Target, a DUF6984 family protein from the Rhizobium/Agrobacterium group: MPRGLTDDEKQLLKTLVGEGAPFFRDLETQIESCLVEEVPEGGLELKPIDGRRLEVSDTVLGSGSIYDVDDVPIIFDLLQYDGYIAKLLIEKADSSSIKRALNYREIRALGYGRGLSLER

Starting binder, a nanobody numbered sequentially along its chain: QVQLVESGGGLVQPGGSLRLSCAASGFTISDYRMYWVRQAPGKGPEWLSHMLNSGISIKYTDSVKGRFTISRDNAKNTLYLQMNSLKPDDTAVYYCVAKDRFRPGLQYWGQGTQVTVSS

In silico complex, binder last:
Amino acid sequence: MPRGLTDDEKQLLKTLVGEGAPFFRDLETQIESCLVEEVPEGGLELKPIDGRRLEVSDTVLGSGSIYDVDDVPIIFDLLQYDGYIAKLLIEKADSSSIKRALNYREIRALGYGRGLSLER
Amino acid sequence: QVQLVESGGGLVQPGGSLRLSCAASGFTISDYRMYWVRQAPGKGPEWLSHMLNSGISIKYTDSVKGRFTISRDNAKNTLYLQMNSLKPDDTAVYYCVAKDRFRPGLQYWGQGTQVTVSS
């Protein structure tokens, strides 16, 4: 049953990518026009009905994580196919049920193009 | 054949350091979500640290934050856990875990390496 994104979901997707991305304005147009279907595995299937194709090659536009109240990580990935946002993957690392209320402002994400390693 | 092989465990005194390695074969670790998990006797698994595909989204559980450092060498296809200021409570089997973000439920575990912190 398709619906629009909630305001919290729109903010999550923007946070995962980051305002510094060169295509961010086009991303916003896609987000605002997006039809959404919740999937049984968790996450969202996304279908923007407006906006230009993003000029990107990486399937993953952005990623973020937060620890659940049981200290198990919850991981978020925003995927695009062919320049259009397509999926928000949400996965808890041990496959147990997500127990916390998700506060999208607490999710740490580094944004598109900021793939510097921390092992240095 | 997908394989993860942990090494670098052993016996160490409290306050000591160890560096664990996880050598991956059969896949490229920068394409996967990578985790360190430990299991102490009588306790459930503890998901200590993870690194997302980019290599810069890194998190730690509170019990190890500031003492342990996850890192990755893409050229060697190897994940590391530098463990400093070790405590007896860090005694456990340490596992490297790789999860494919595109195929839910697809995950790989190493055999584990024992770390023992004792006088």

All structures and effects on binding were computed, and are plausible estimates rather than measurements.

## Variant 1

With binder proline in place of Ile56 and histidine in place of Phe102, the target was predicted to be held more weakly than by the starting design. Pro56 in CDR2 met target Gly115 instead of Leu110 and Arg114, and the binder shifted. In CDR3, the more polar His102 lost the packing against target Leu79, suggesting that this surface preferred a hydrophobic partner.

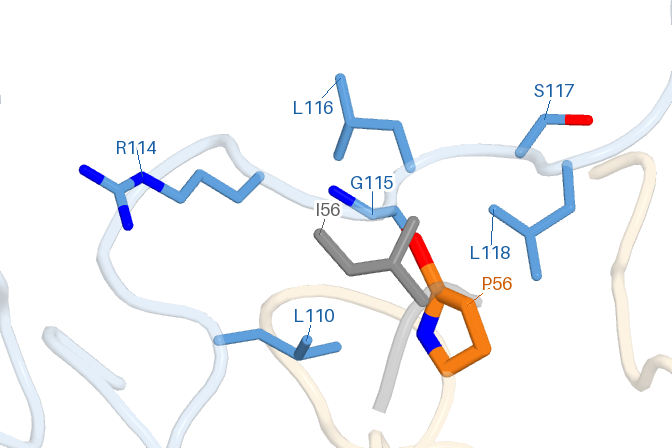
Proline in place of Ile56 near target Leu110, Arg114 and Gly115, with the old side chain gray, the new one orange and target residues blue. The close-ups each come from a single predicted structure, whose polar contacts are dashed; a bond that most other predictions lack is treated as absent in the text.

## Variant 2

With valine in place of His50 and serine in place of Leu52, the modelled association deteriorated sharply. No reliable binding arrangement emerged. His50 had hydrogen-bonded to target Ser65 and rested against Tyr67 and Pro73, while Leu52 had covered target Ser63, Gly64 and Ile75. The smaller CDR2 side chains probably left these strands underpacked.

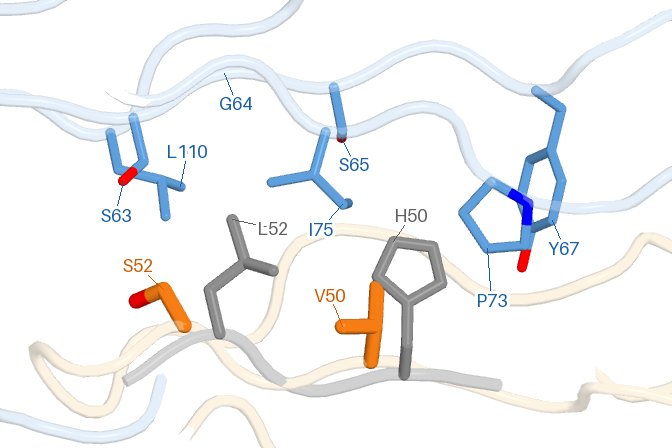
Valine in place of His50 and serine in place of Leu52, near target Ser63, Ser65, Tyr67 and Ile75.

## Variant 3

The model suggested that phenylalanine in place of Ile58, with tyrosine in place of Arg101, hindered recognition. The binder could not be placed with confidence. Ile58 in CDR2 had made no persistent contact, whereas Arg101 in CDR3 had lain against target Val60 and Asp77. Removing a positive charge beside that aspartate may have contributed.

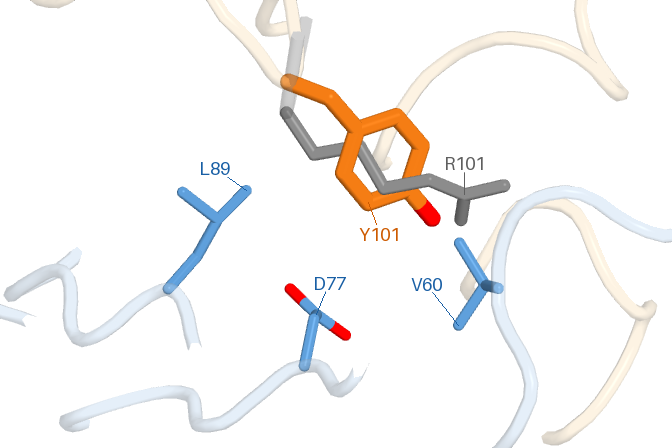
Tyrosine in place of Arg101, near target Val60 and Asp77.

## Variant 4

The binder was changed by asparagine in place of Tyr35, and severe impairment of binding was predicted. Its position on the target became uncertain. The CDR1 tyrosine had touched target Ala93, a modest contact for so large an effect, so its ring may also have supported neighboring binder residues.

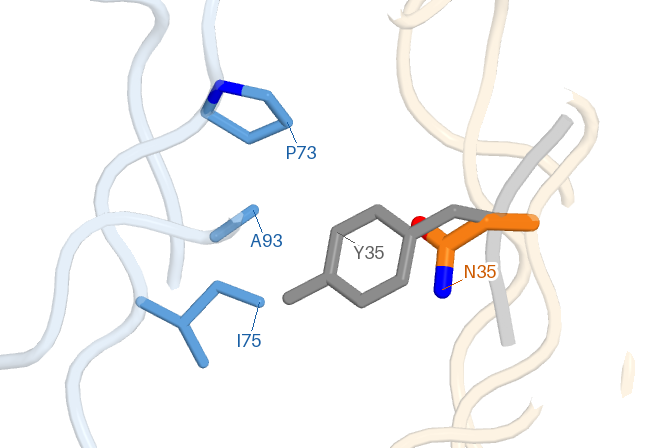
Asparagine in place of Tyr35, near target Pro73, Ile75 and Ala93.

## Variant 5

Were alanine adopted in place of His50 and tryptophan in place of Ile56, the expected hold on the target would be far weaker. No dependable complex was obtained. Alanine could not supply the histidine's hydrogen bond to target Ser65, and tryptophan added bulk where Ile56 had met target Leu110 and Arg114. Either could have been responsible.

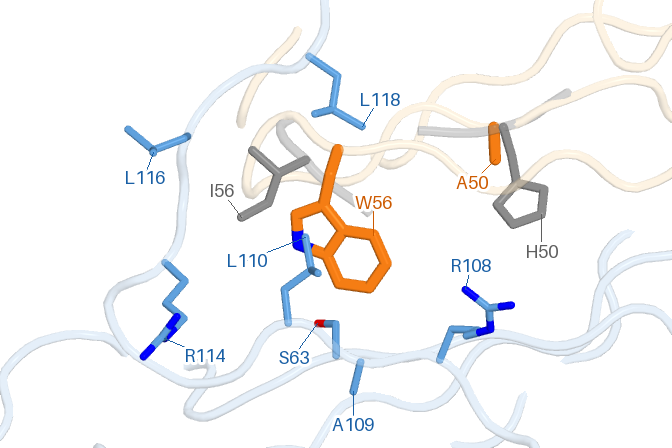
Tryptophan in place of Ile56 and alanine in place of His50, laid onto the earlier design's pose near target Ser63, Leu110 and Arg114.

## Variant 6

With tyrosine in place of Arg33 and leucine in place of Arg101, the computed association deteriorated. Tyr33 in CDR1 hydrogen-bonded to target Ser63 and Asp77, but the salt bridges to Asp77 and Glu91 were gone. Leu101 only grazed target Leu89, and binder Thr61 lost its backbone hydrogen bond to target Tyr67. Neutral side chains apparently suited this acidic patch less well.

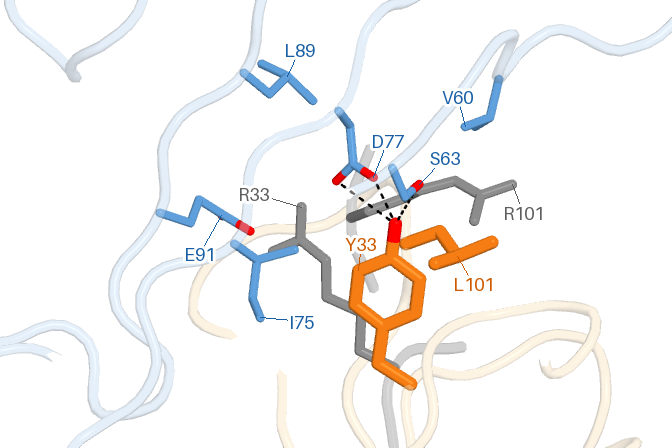
Tyrosine in place of Arg33 and leucine in place of Arg101, near target Ser63, Asp77 and Glu91.

## Variant 7

The model suggested that threonine in place of Ile56, with lysine in place of Gly105, enhanced recognition, and this variant became the current lead. Thr56 merely brushed target Leu110, and Lys105 made no lasting contact. The gain may have come indirectly through CDR3, where Arg101 now hydrogen-bonded to target Ser63, Phe102 reached target Val60 and Pro104 met target Glu91. Neither mutation could be credited separately.

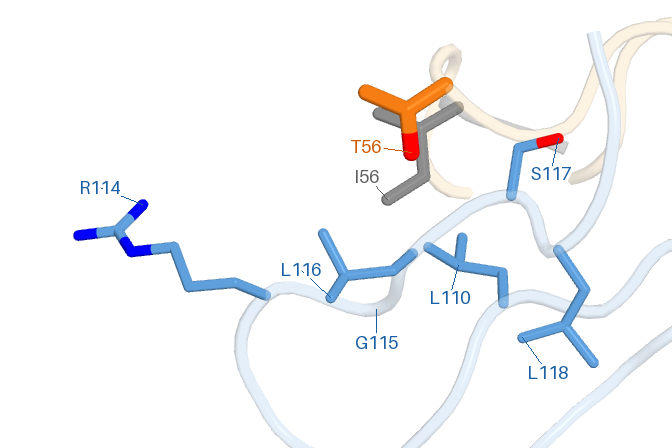
Threonine in place of Ile56, near target Leu110 and Arg114.

## Variant 8

The current lead was changed by threonine in place of Arg33 and tyrosine in place of Arg101, and predicted binding was impaired. Both arginines had formed salt bridges to target Asp77, and Arg33 also to Glu91. Thr33 scarcely reached target Ile75, while Tyr101 lay against target Thr59 and Val60. The binder shifted and Phe102 left target Val60 and Leu79. New backbone hydrogen bonds elsewhere evidently did not compensate.

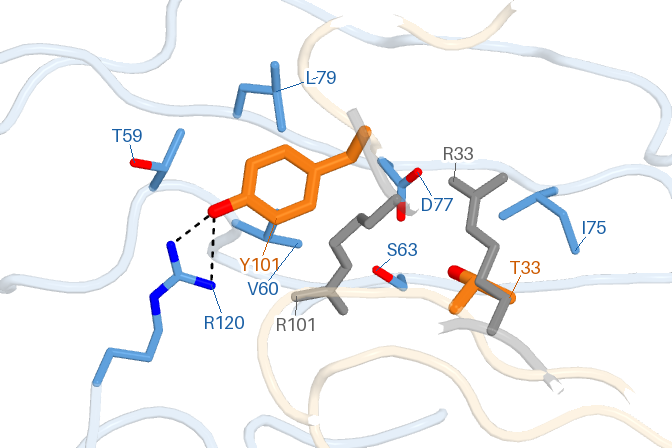
Tyrosine in place of Arg101 and threonine in place of Arg33, near target Val60, Ile75 and Asp77.

## Variant 9

With lysine in place of Arg33, the target was expected to be held more tightly, and the mutation was carried forward. Lys33 kept the contact with target Ile75 and the salt bridge to Asp77, but not that to Glu91. Binder Arg101 left target Ser63 and Asp77 to pair with Asp58, and binder Tyr35 parted from target Ala93. The positive charges may have been better distributed among the target's acidic residues.

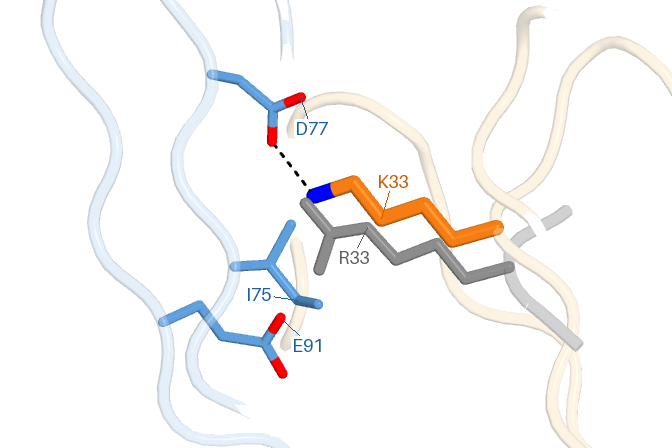
Lysine in place of Arg33, near target Ile75, Asp77 and Glu91.

## Variant 10

With threonine in place of Ser54 and phenylalanine in place of Thr56, the modelled association deteriorated relative to the current lead. Thr54 gained contact with target Leu116, while Phe56 only skimmed target Tyr112 and Arg114. The ring found little to bury against, although these contacts did not clearly explain the decline.

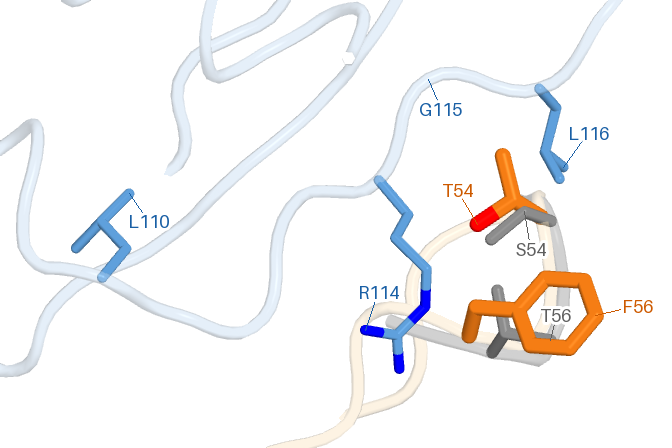
Phenylalanine in place of Thr56 and threonine in place of Ser54, near target Arg114 and Leu116.

## Variant 11

The model suggested that leucine in place of Lys59, with tryptophan in place of Phe102, greatly hindered recognition. Leu59 in CDR2 met target Gly64 and Leu110 but could not preserve the hydrogen bond to the Ser65 backbone. Trp102 kept target Thr59 and Leu79 and exchanged Val60 for Lys87. The binder shifted, and its Arg101 lost the salt bridge to target Asp58.

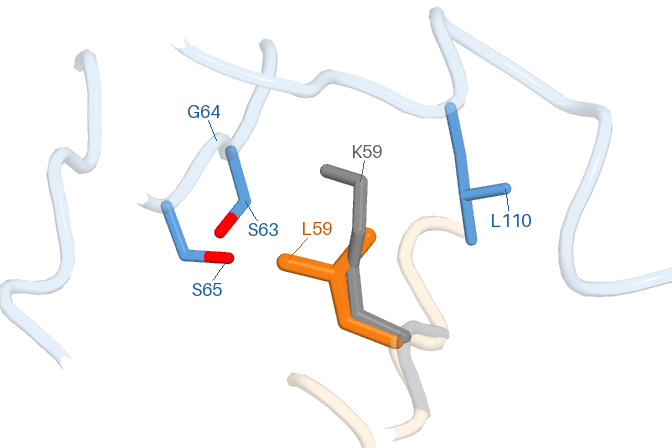
Leucine in place of Lys59 near target Gly64, Ser65 and Leu110, with the old binder laid onto the new pose.

## Variant 12

The current lead was changed by valine in place of Ser57 and tryptophan in place of Phe102, and a large impairment of binding was computed. Val57 touched target Ser63 as well as Leu110, and Trp102 again reached target Lys87. As in the previous variant, binder Lys33 gained target Glu91 but lost Ile75, and binder Leu52 lost target Gly64. The recurrence implicated the bulky tryptophan, though it was never tested alone.

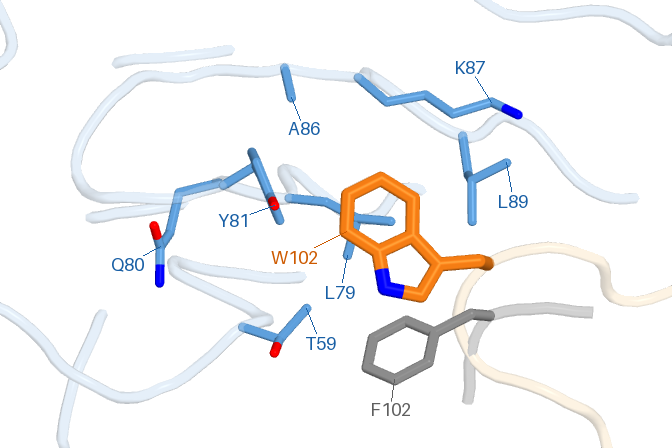
Tryptophan in place of Phe102, near target Thr59, Leu79 and Lys87.

## Variant 13

With isoleucine in place of Leu52 and leucine in place of Phe102, a tighter hold on the target was predicted, and this variant became the current lead. Ile52 retained target Ser63 and Gly64 but released Ile75, while Leu102 retained target Thr59 and Leu79 but released Val60. Binder Asn53 newly met target Ser63. Compact hydrophobic side chains may have allowed closer seating, but their contributions were not separated.

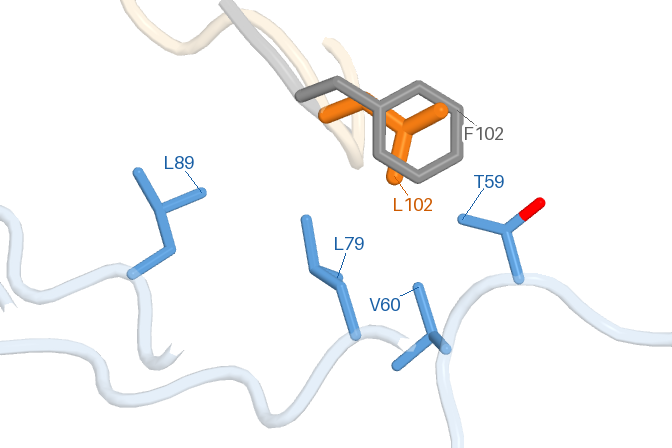
Leucine in place of Phe102, near target Thr59, Val60 and Leu79.

## Variant 14

With lysine in place of His50, the predicted association deteriorated severely. The model found no convincing placement for the binder. A flexible, charged chain presumably could not reproduce the ring's combination of hydrogen bonding to target Ser65 and packing against Tyr67 and Pro73, consistent with the valine and alanine variants.

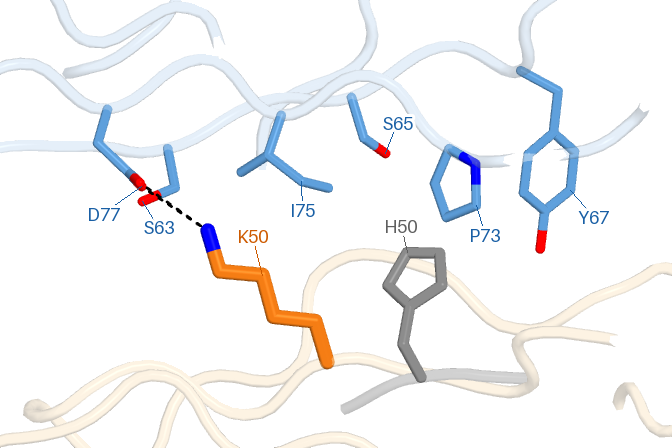
Lysine in place of His50, near target Ser65, Tyr67 and Pro73.

## Variant 15

The model suggested that valine in place of Thr56, with leucine in place of Ile58, strongly hindered recognition. Both positions had been marginal to the interface, but Val56 now engaged target Leu118, and Leu58 met target Gly64 and Leu110. The binder shifted, separating its Asn53, Thr61 and Arg101 from their partners at target Ser63, Tyr67 and Asp58, including the Thr61 backbone hydrogen bond. The added packing apparently came at the expense of more useful interactions.

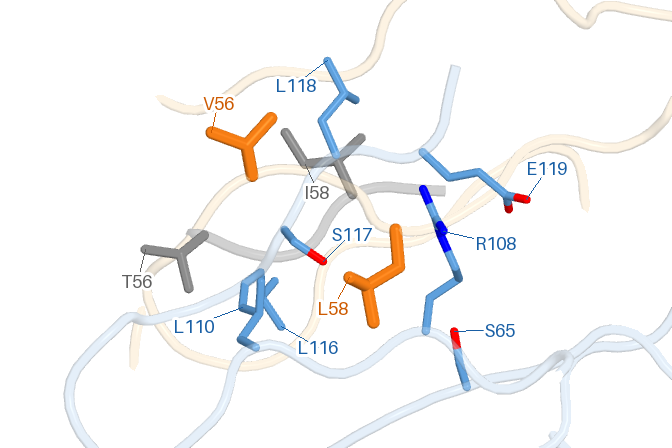
Leucine in place of Ile58 and valine in place of Thr56, near target Leu110 and Leu118.

## Variant 16

The current lead was changed by isoleucine in place of Thr56 and threonine in place of Ser57, with essentially no net effect on predicted binding. Ile56 met target Gly115 and Thr57 met target Leu118, while binder Ile52 lost target Ser63. These small changes may have offset one another, and the current lead was kept.

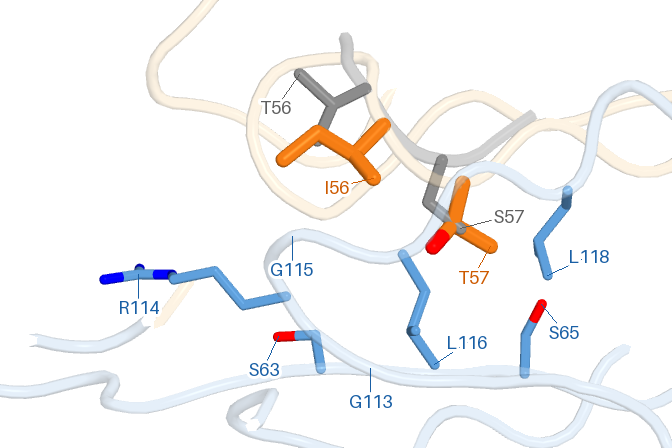
Isoleucine in place of Thr56 and threonine in place of Ser57, near target Gly115 and Leu118.

## Final design and target preferences

Variant 13, carrying Lys33, Ile52, Thr56, Leu102 and Lys105, was the best overall. It was predicted to bind far better than the starting design, with a confidently modelled interface.

Final sequence: QVQLVESGGGLVQPGGSLRLSCAASGFTISDYKMYWVRQAPGKGPEWLSHMINSGTSIKYTDSVKGRFTISRDNAKNTLYLQMNSLKPDDTAVYYCVAKDRLRPKLQYWGQGTQVTVSS

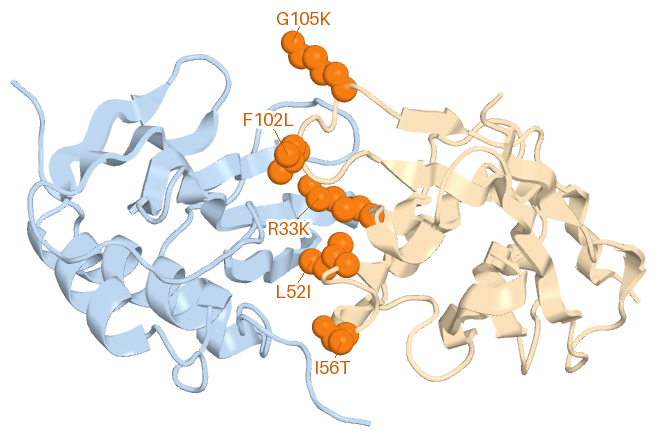
The final complex, with the target pale blue, the binder pale orange and side chains that differ from the start as orange spheres.

The predictions favored close contact along the target strand from Ser63 to Tyr67. Binder His50 supplied a hydrogen-bonding ring, Ile52 compact hydrophobic packing and Asn53 hydrogen bonds to target Ser63. Framework residues Trp47, Leu48 and Thr61, which were never varied, made backbone hydrogen bonds to target Tyr67, and Trp47 also covered target Val72, Pro73, Ala93 and Asp94.

The target's acidic residues were best matched by positive charges, with binder Lys33 facing Asp77, Lys99 facing Glu91 and Arg101 facing Asp58. A medium-sized hydrophobic residue such as leucine was favored at binder position 102, against target Thr59 and Leu79.

The predictions argued against replacing binder His50 or shrinking Tyr35. On evidence from paired mutations, they also disfavored neutral residues at 33 and 101, histidine or tryptophan at 102, and aromatic residues at 56. Extra packing from binder positions 54 to 59 brought no predicted gain.